The target is a YkuS family protein from Alicyclobacillaceae. Its binding site spans strands, a helical stretch and neighboring loops, with hydrophobic, polar and acidic side chains. The binder is a helical miniprotein of 78 residues.

Target sequence: MKAVAVEPGLTPVKEYLQRQGCQVVDMSSHMEPSVGAVVITGLDKNLMGMQSAIQQVPVISADGLSPEAVYDRVKDYLR

Starting binder sequence: SNYLSKKSIRTVRILSFIGYQYADEKDRKEIEKLYEEFRKSGGSKKALKKIIKFFEKLGKEGKFPFKELAKELKELLQ

Every structure and binding effect here comes from computation, and none is measured.

What does R13M do, given that Arg13 in the binder's first helix forms a salt bridge with target Glu7? The variant is predicted to bind more tightly and becomes the running best. Met13 lies against target Pro8, Met27 and Ser28, while binder Arg10 gains a salt bridge to target Asp44. Both the nonpolar packing and the repositioned arginine may contribute.

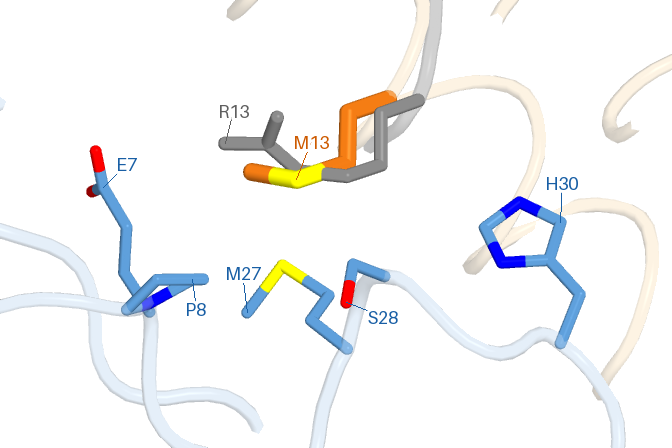
R13M, with the old side chain gray, the new one orange, and target Glu7, Pro8, Met27 and Ser28 blue. Here and below, any dashes link polar atoms that lie close in one sampled model; the text counts only contacts that most of the models share.

Binder Tyr20, in the first helix, touches target His30 and Met31 and hydrogen bonds to the His30 backbone, so what follows from Y20Q? Predicted binding is essentially unchanged, and tyrosine stays. Gln20 keeps only the packing against His30, suggesting that the lost hydrogen bond adds little.

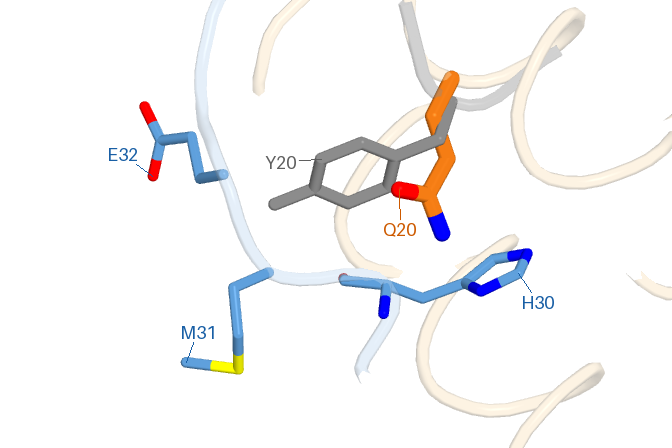
Y20Q beside target His30, Met31 and Glu32.

What about Y22I, where the binder's first helix sets a tyrosine against target Gln56 and Val57? This variant ranks far higher, and the swap is carried forward. Ile22 touches the same pair, but binder Tyr20 and Gln21 gain hydrogen bonds to the target backbone at Met31 and Ser34, respectively. The smaller side chain may let the helix settle against that loop.

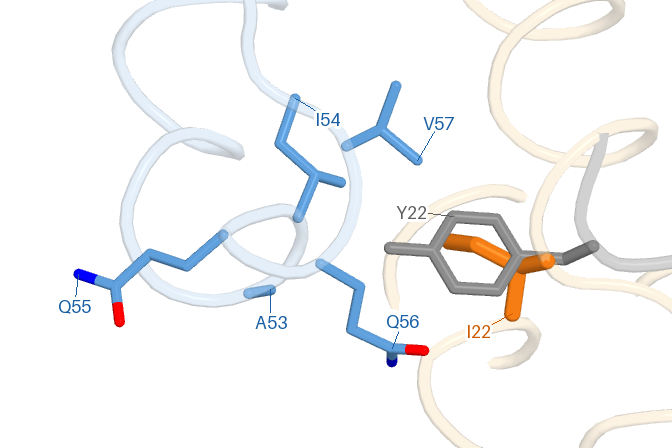
Y22I near target Ile54, Gln56 and Val57.

Binder Arg10, in the first helix, forms salt bridges with target Glu7 and Asp44 and hydrogen bonds with Thr41 and the Gly42 backbone. How does R10K fare? It is predicted to weaken binding greatly and is dropped. Lys10 holds Glu7 and Thr41 but misses Asp44 and Gly42. Its single amino group probably cannot span as many partners as arginine's broad guanidinium group.

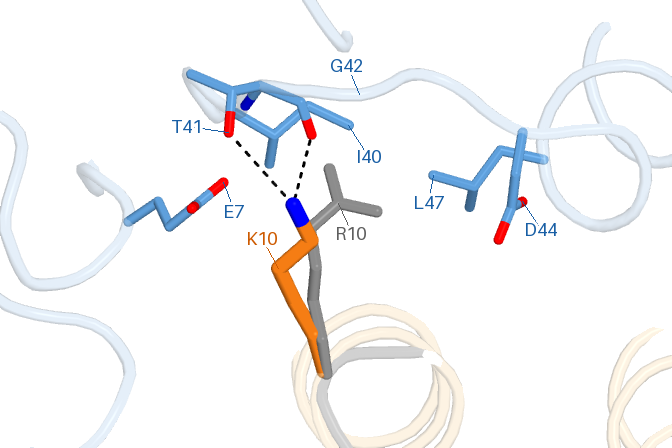
R10K among target Glu7, Thr41, Gly42 and Asp44.

What happens with F17I, when Phe17 of the binder's first helix nestles among target Ala5, Met27, Met31, Val35 and Val38? Predicted binding is sharply reduced, so the running best stands. Ile17 reaches only Met31, and binder Arg10 loses its links to target Thr41 and Asp44. Removing the ring likely leaves this hydrophobic pocket underfilled.

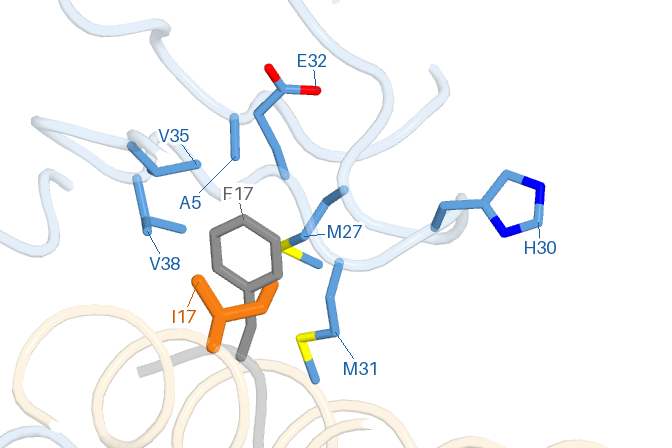
F17I with target Ala5, Met27, Met31, Val35 and Val38.

In the binder's fourth helix, Leu69 rests on target Met50. What comes of L69F? The variant ranks lower and is set aside. Phe69 touches target Ile54 as well as Met50, but binder Thr11, Gln21 and Ile22 lose some packing. The bulkier ring may nudge the first helix out of position.

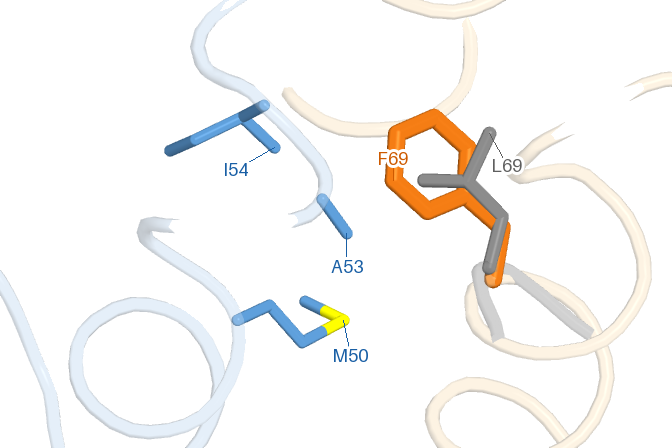
L69F facing target Met50, Ala53 and Ile54.

How does R10Y affect the spot where binder Arg10 links target Glu7, Thr41, Gly42 and Asp44? The variant is predicted to bind much more weakly, and arginine remains. Tyr10 touches and hydrogen bonds to Glu7 alone. A neutral ring cannot form salt bridges, and losing most of the polar network is the likely cost.

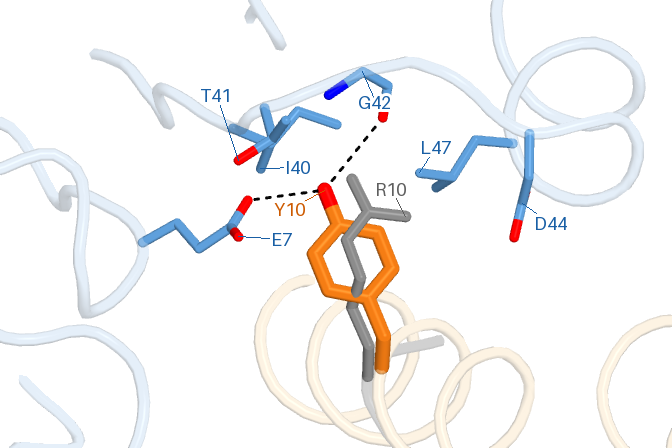
R10Y among target Glu7, Thr41, Gly42 and Asp44.

And what of F17V, which replaces the binder ring lying among target Ala5, Met27, Met31, Val35 and Val38? It is predicted to be very harmful and is discarded. Val17 meets only Met27. Although hydrophobic, valine is probably too small to bridge the pocket's walls.

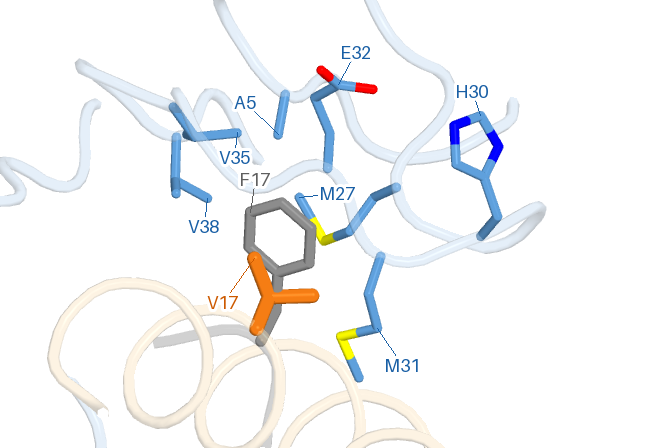
F17V with target Ala5, Met27, Met31, Val35 and Val38.

Binder Thr11, in the first helix, hydrogen bonds to target Asp44 and touches Asn46. Where does T11H rank? Far lower, so threonine stays. His11 keeps both interactions and adds packing against Asp44, while binder Gln21 slips off target Pro33. These small changes do not explain so large a drop.

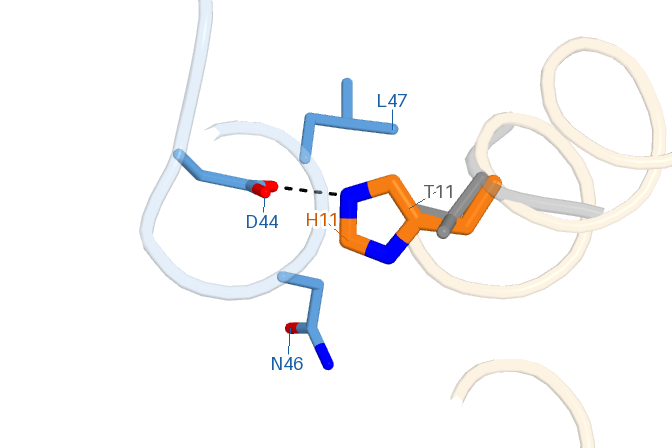
T11H next to target Asp44, Asn46 and Leu47.

What does F17W do in the pocket where binder Phe17 meets target Ala5, Met27, Met31, Val35 and Val38? It is predicted to strengthen binding and joins the running best. Trp17 gives up Val35 and Val38 but adds target Val25, His30 and Glu32, and hydrogen bonds to the Met27 backbone. The indole probably suits this site by offering both a broad aromatic face and an NH donor.

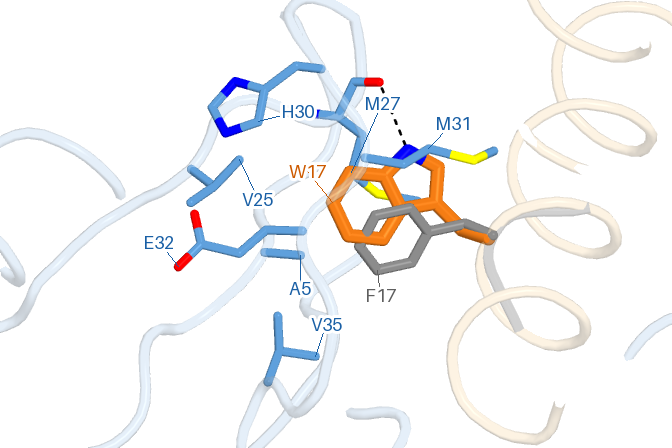
F17W with target Ala5, Val25, Met27, His30, Met31 and Glu32.

The binder's own Glu32, in its second helix, only grazes target Met31. What is the effect of E32I? Predicted binding is greatly reduced, and the swap is rejected. Ile32 makes fuller contact with Met31, while binder Gln21 and Ile22 lose packing on target Val57 and Gln56, respectively. Isoleucine branches at its beta carbon, close to the backbone, and may sit awkwardly at this point in the helix.

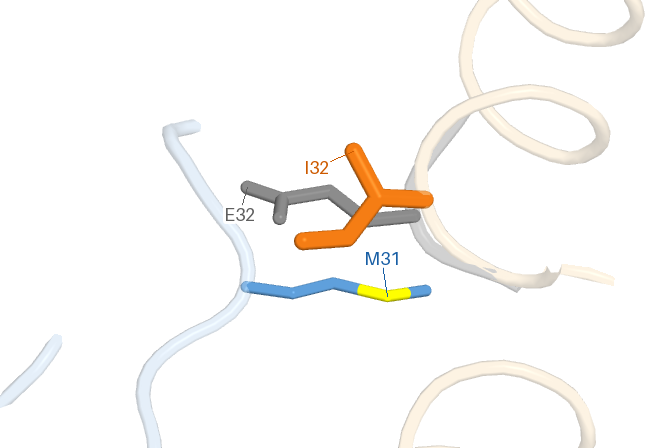
Binder swap E32I beside target Met31.

Binder Trp17 contacts target Ala5, Val25, Met27 and His30 through Glu32, so how does W17M compare? It ranks far lower, and tryptophan is retained. Met17 touches target Ala5, Val35 and Val38 but loses the hydrogen bond to Met27, and binder Arg10 releases target Thr41 and Asp44. A slender, flexible chain seems a poor substitute for a rigid ring.

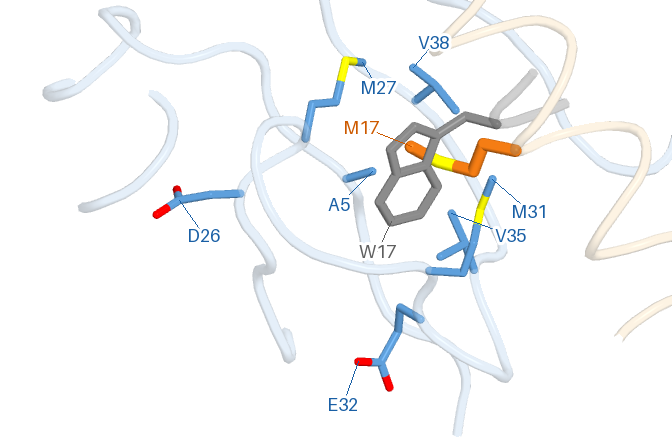
W17M with target Ala5, Met27, Met31, Val35 and Val38.

What does E32L bring where binder Glu32 just brushes target Met31? It is predicted to be harmless but offers no clear gain, so glutamate stays. Leu32 lies against Met31, as isoleucine does. That contact apparently adds little, and the gap between the two isomers may reflect leucine's easier fit in a helix.

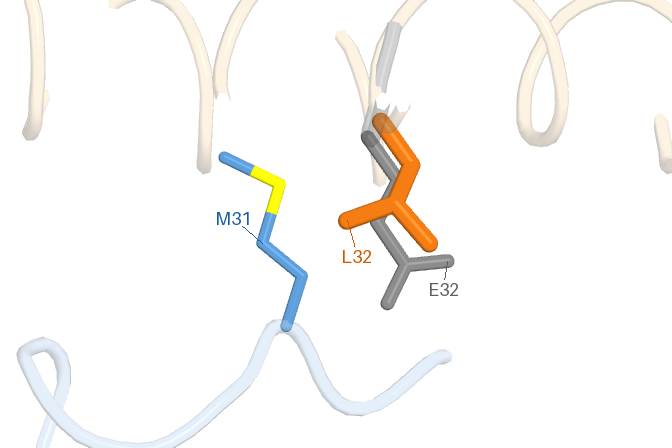
Binder swap E32L beside target Met31.

What follows from W17K, given that binder Trp17 lies between target Ala5, Val25 and the loop from Met27 to Glu32? The variant is predicted to bind far more weakly and is not kept. Lys17 touches target Met27 and Met31, hydrogen bonds to the Ser28 and His30 backbones, and forms a salt bridge with target Glu32. These polar gains probably cannot repay the lost aromatic packing, and binder Arg10 again lets go of target Thr41 and Asp44.

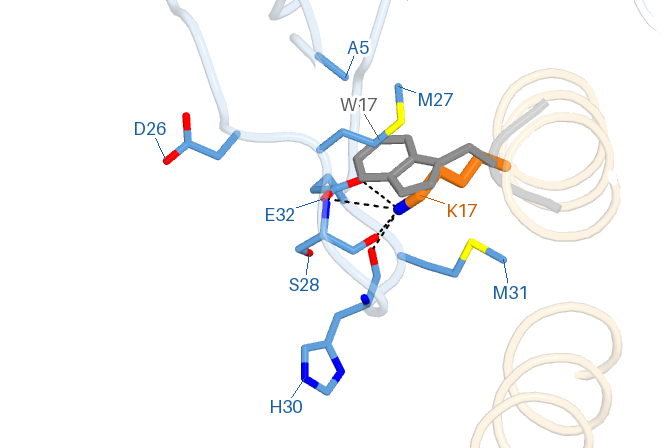
W17K with target Met27, Ser28, His30, Met31 and Glu32.

With Trp17 now in the binder, and Arg10 still engaging target Glu7, Thr41, Gly42 and Asp44, how does R10K turn out? Predicted binding is reduced, so arginine stays. Lys10 once more keeps Glu7 and Thr41 without reaching Gly42 or Asp44, which suggests that the shape of the charged group matters in both backgrounds.

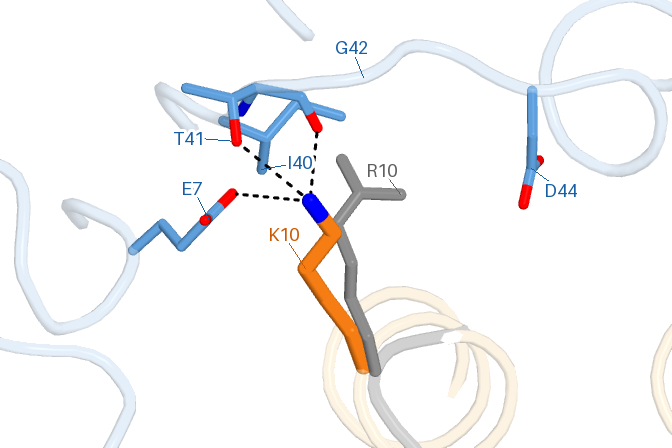
R10K near target Glu7, Ile40, Thr41, Gly42 and Asp44.

Binder Tyr20 now lies along target Met31, Glu32 and Pro33. What does Y20T do there? It is predicted to weaken binding considerably and is left behind. Thr20 retains only Met31. Since glutamine is tolerated in an earlier background, the trouble may be threonine's short, beta-branched shape more than the missing ring.

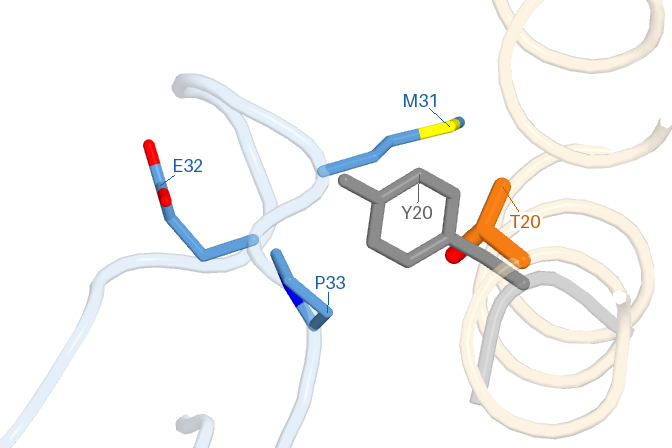
Y20T along target Met31, Glu32 and Pro33.

What about E72A, where Glu72 of the binder's fourth helix hydrogen bonds to target Asn46 and touches both it and Met50? The variant ranks about the same, leaving the running best in place. Ala72 keeps only Met50, so the bond to Asn46 appears dispensable, perhaps because water can replace it.

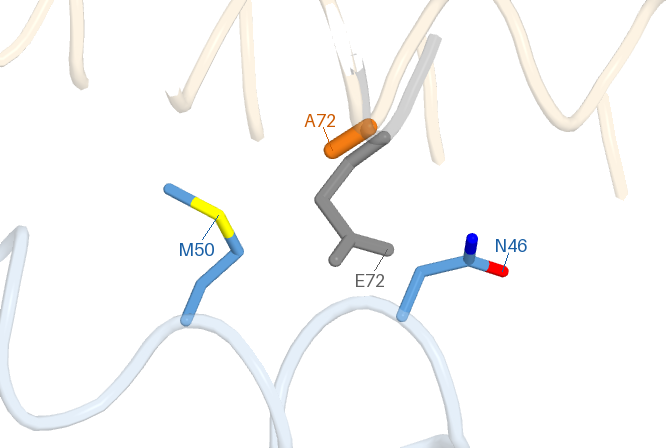
E72A facing target Asn46 and Met50.

The best design overall is R13M+F17W+Y22I. It is predicted to bind much more tightly than the start, with a confidently modelled interface.

Final binder sequence: SNYLSKKSIRTVMILSWIGYQIADEKDRKEIEKLYEEFRKSGGSKKALKKIIKFFEKLGKEGKFPFKELAKELKELLQ

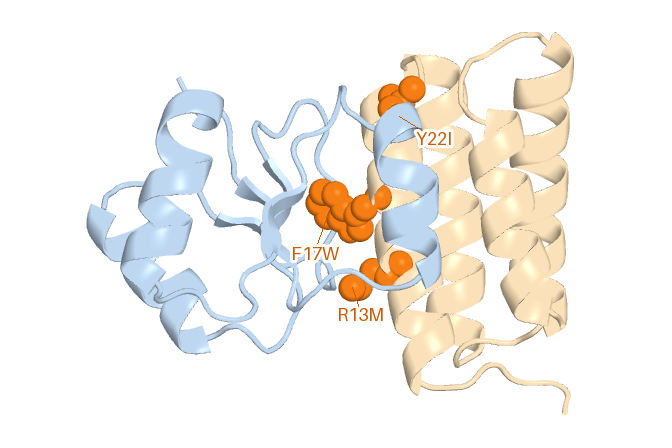
The final complex, with the target pale blue, the binder pale orange, and the side chains from R13M+F17W+Y22I as orange spheres.

What, then, does this target want? The predictions favor an interface carried by the binder's first helix. Position 10 calls for arginine to join target Glu7, Thr41, Gly42 and Asp44. Position 17 calls for a large aromatic side chain, preferably tryptophan, beside target Ala5, Met27 and Met31. Around these anchors, they favor methionine at 13 against target Pro8 and Met27, isoleucine at 22 against target Gln56 and Val57, threonine over histidine at 11, and a long side chain such as tyrosine at 20.

The predictions argue against lysine or tyrosine at binder position 10, nonaromatic residues at 17, threonine at 20, isoleucine at 32 and phenylalanine at 69, while tolerating leucine at 32 and alanine at 72. Extra contacts from the other helices appear to be a poor trade when they loosen the fit of the first.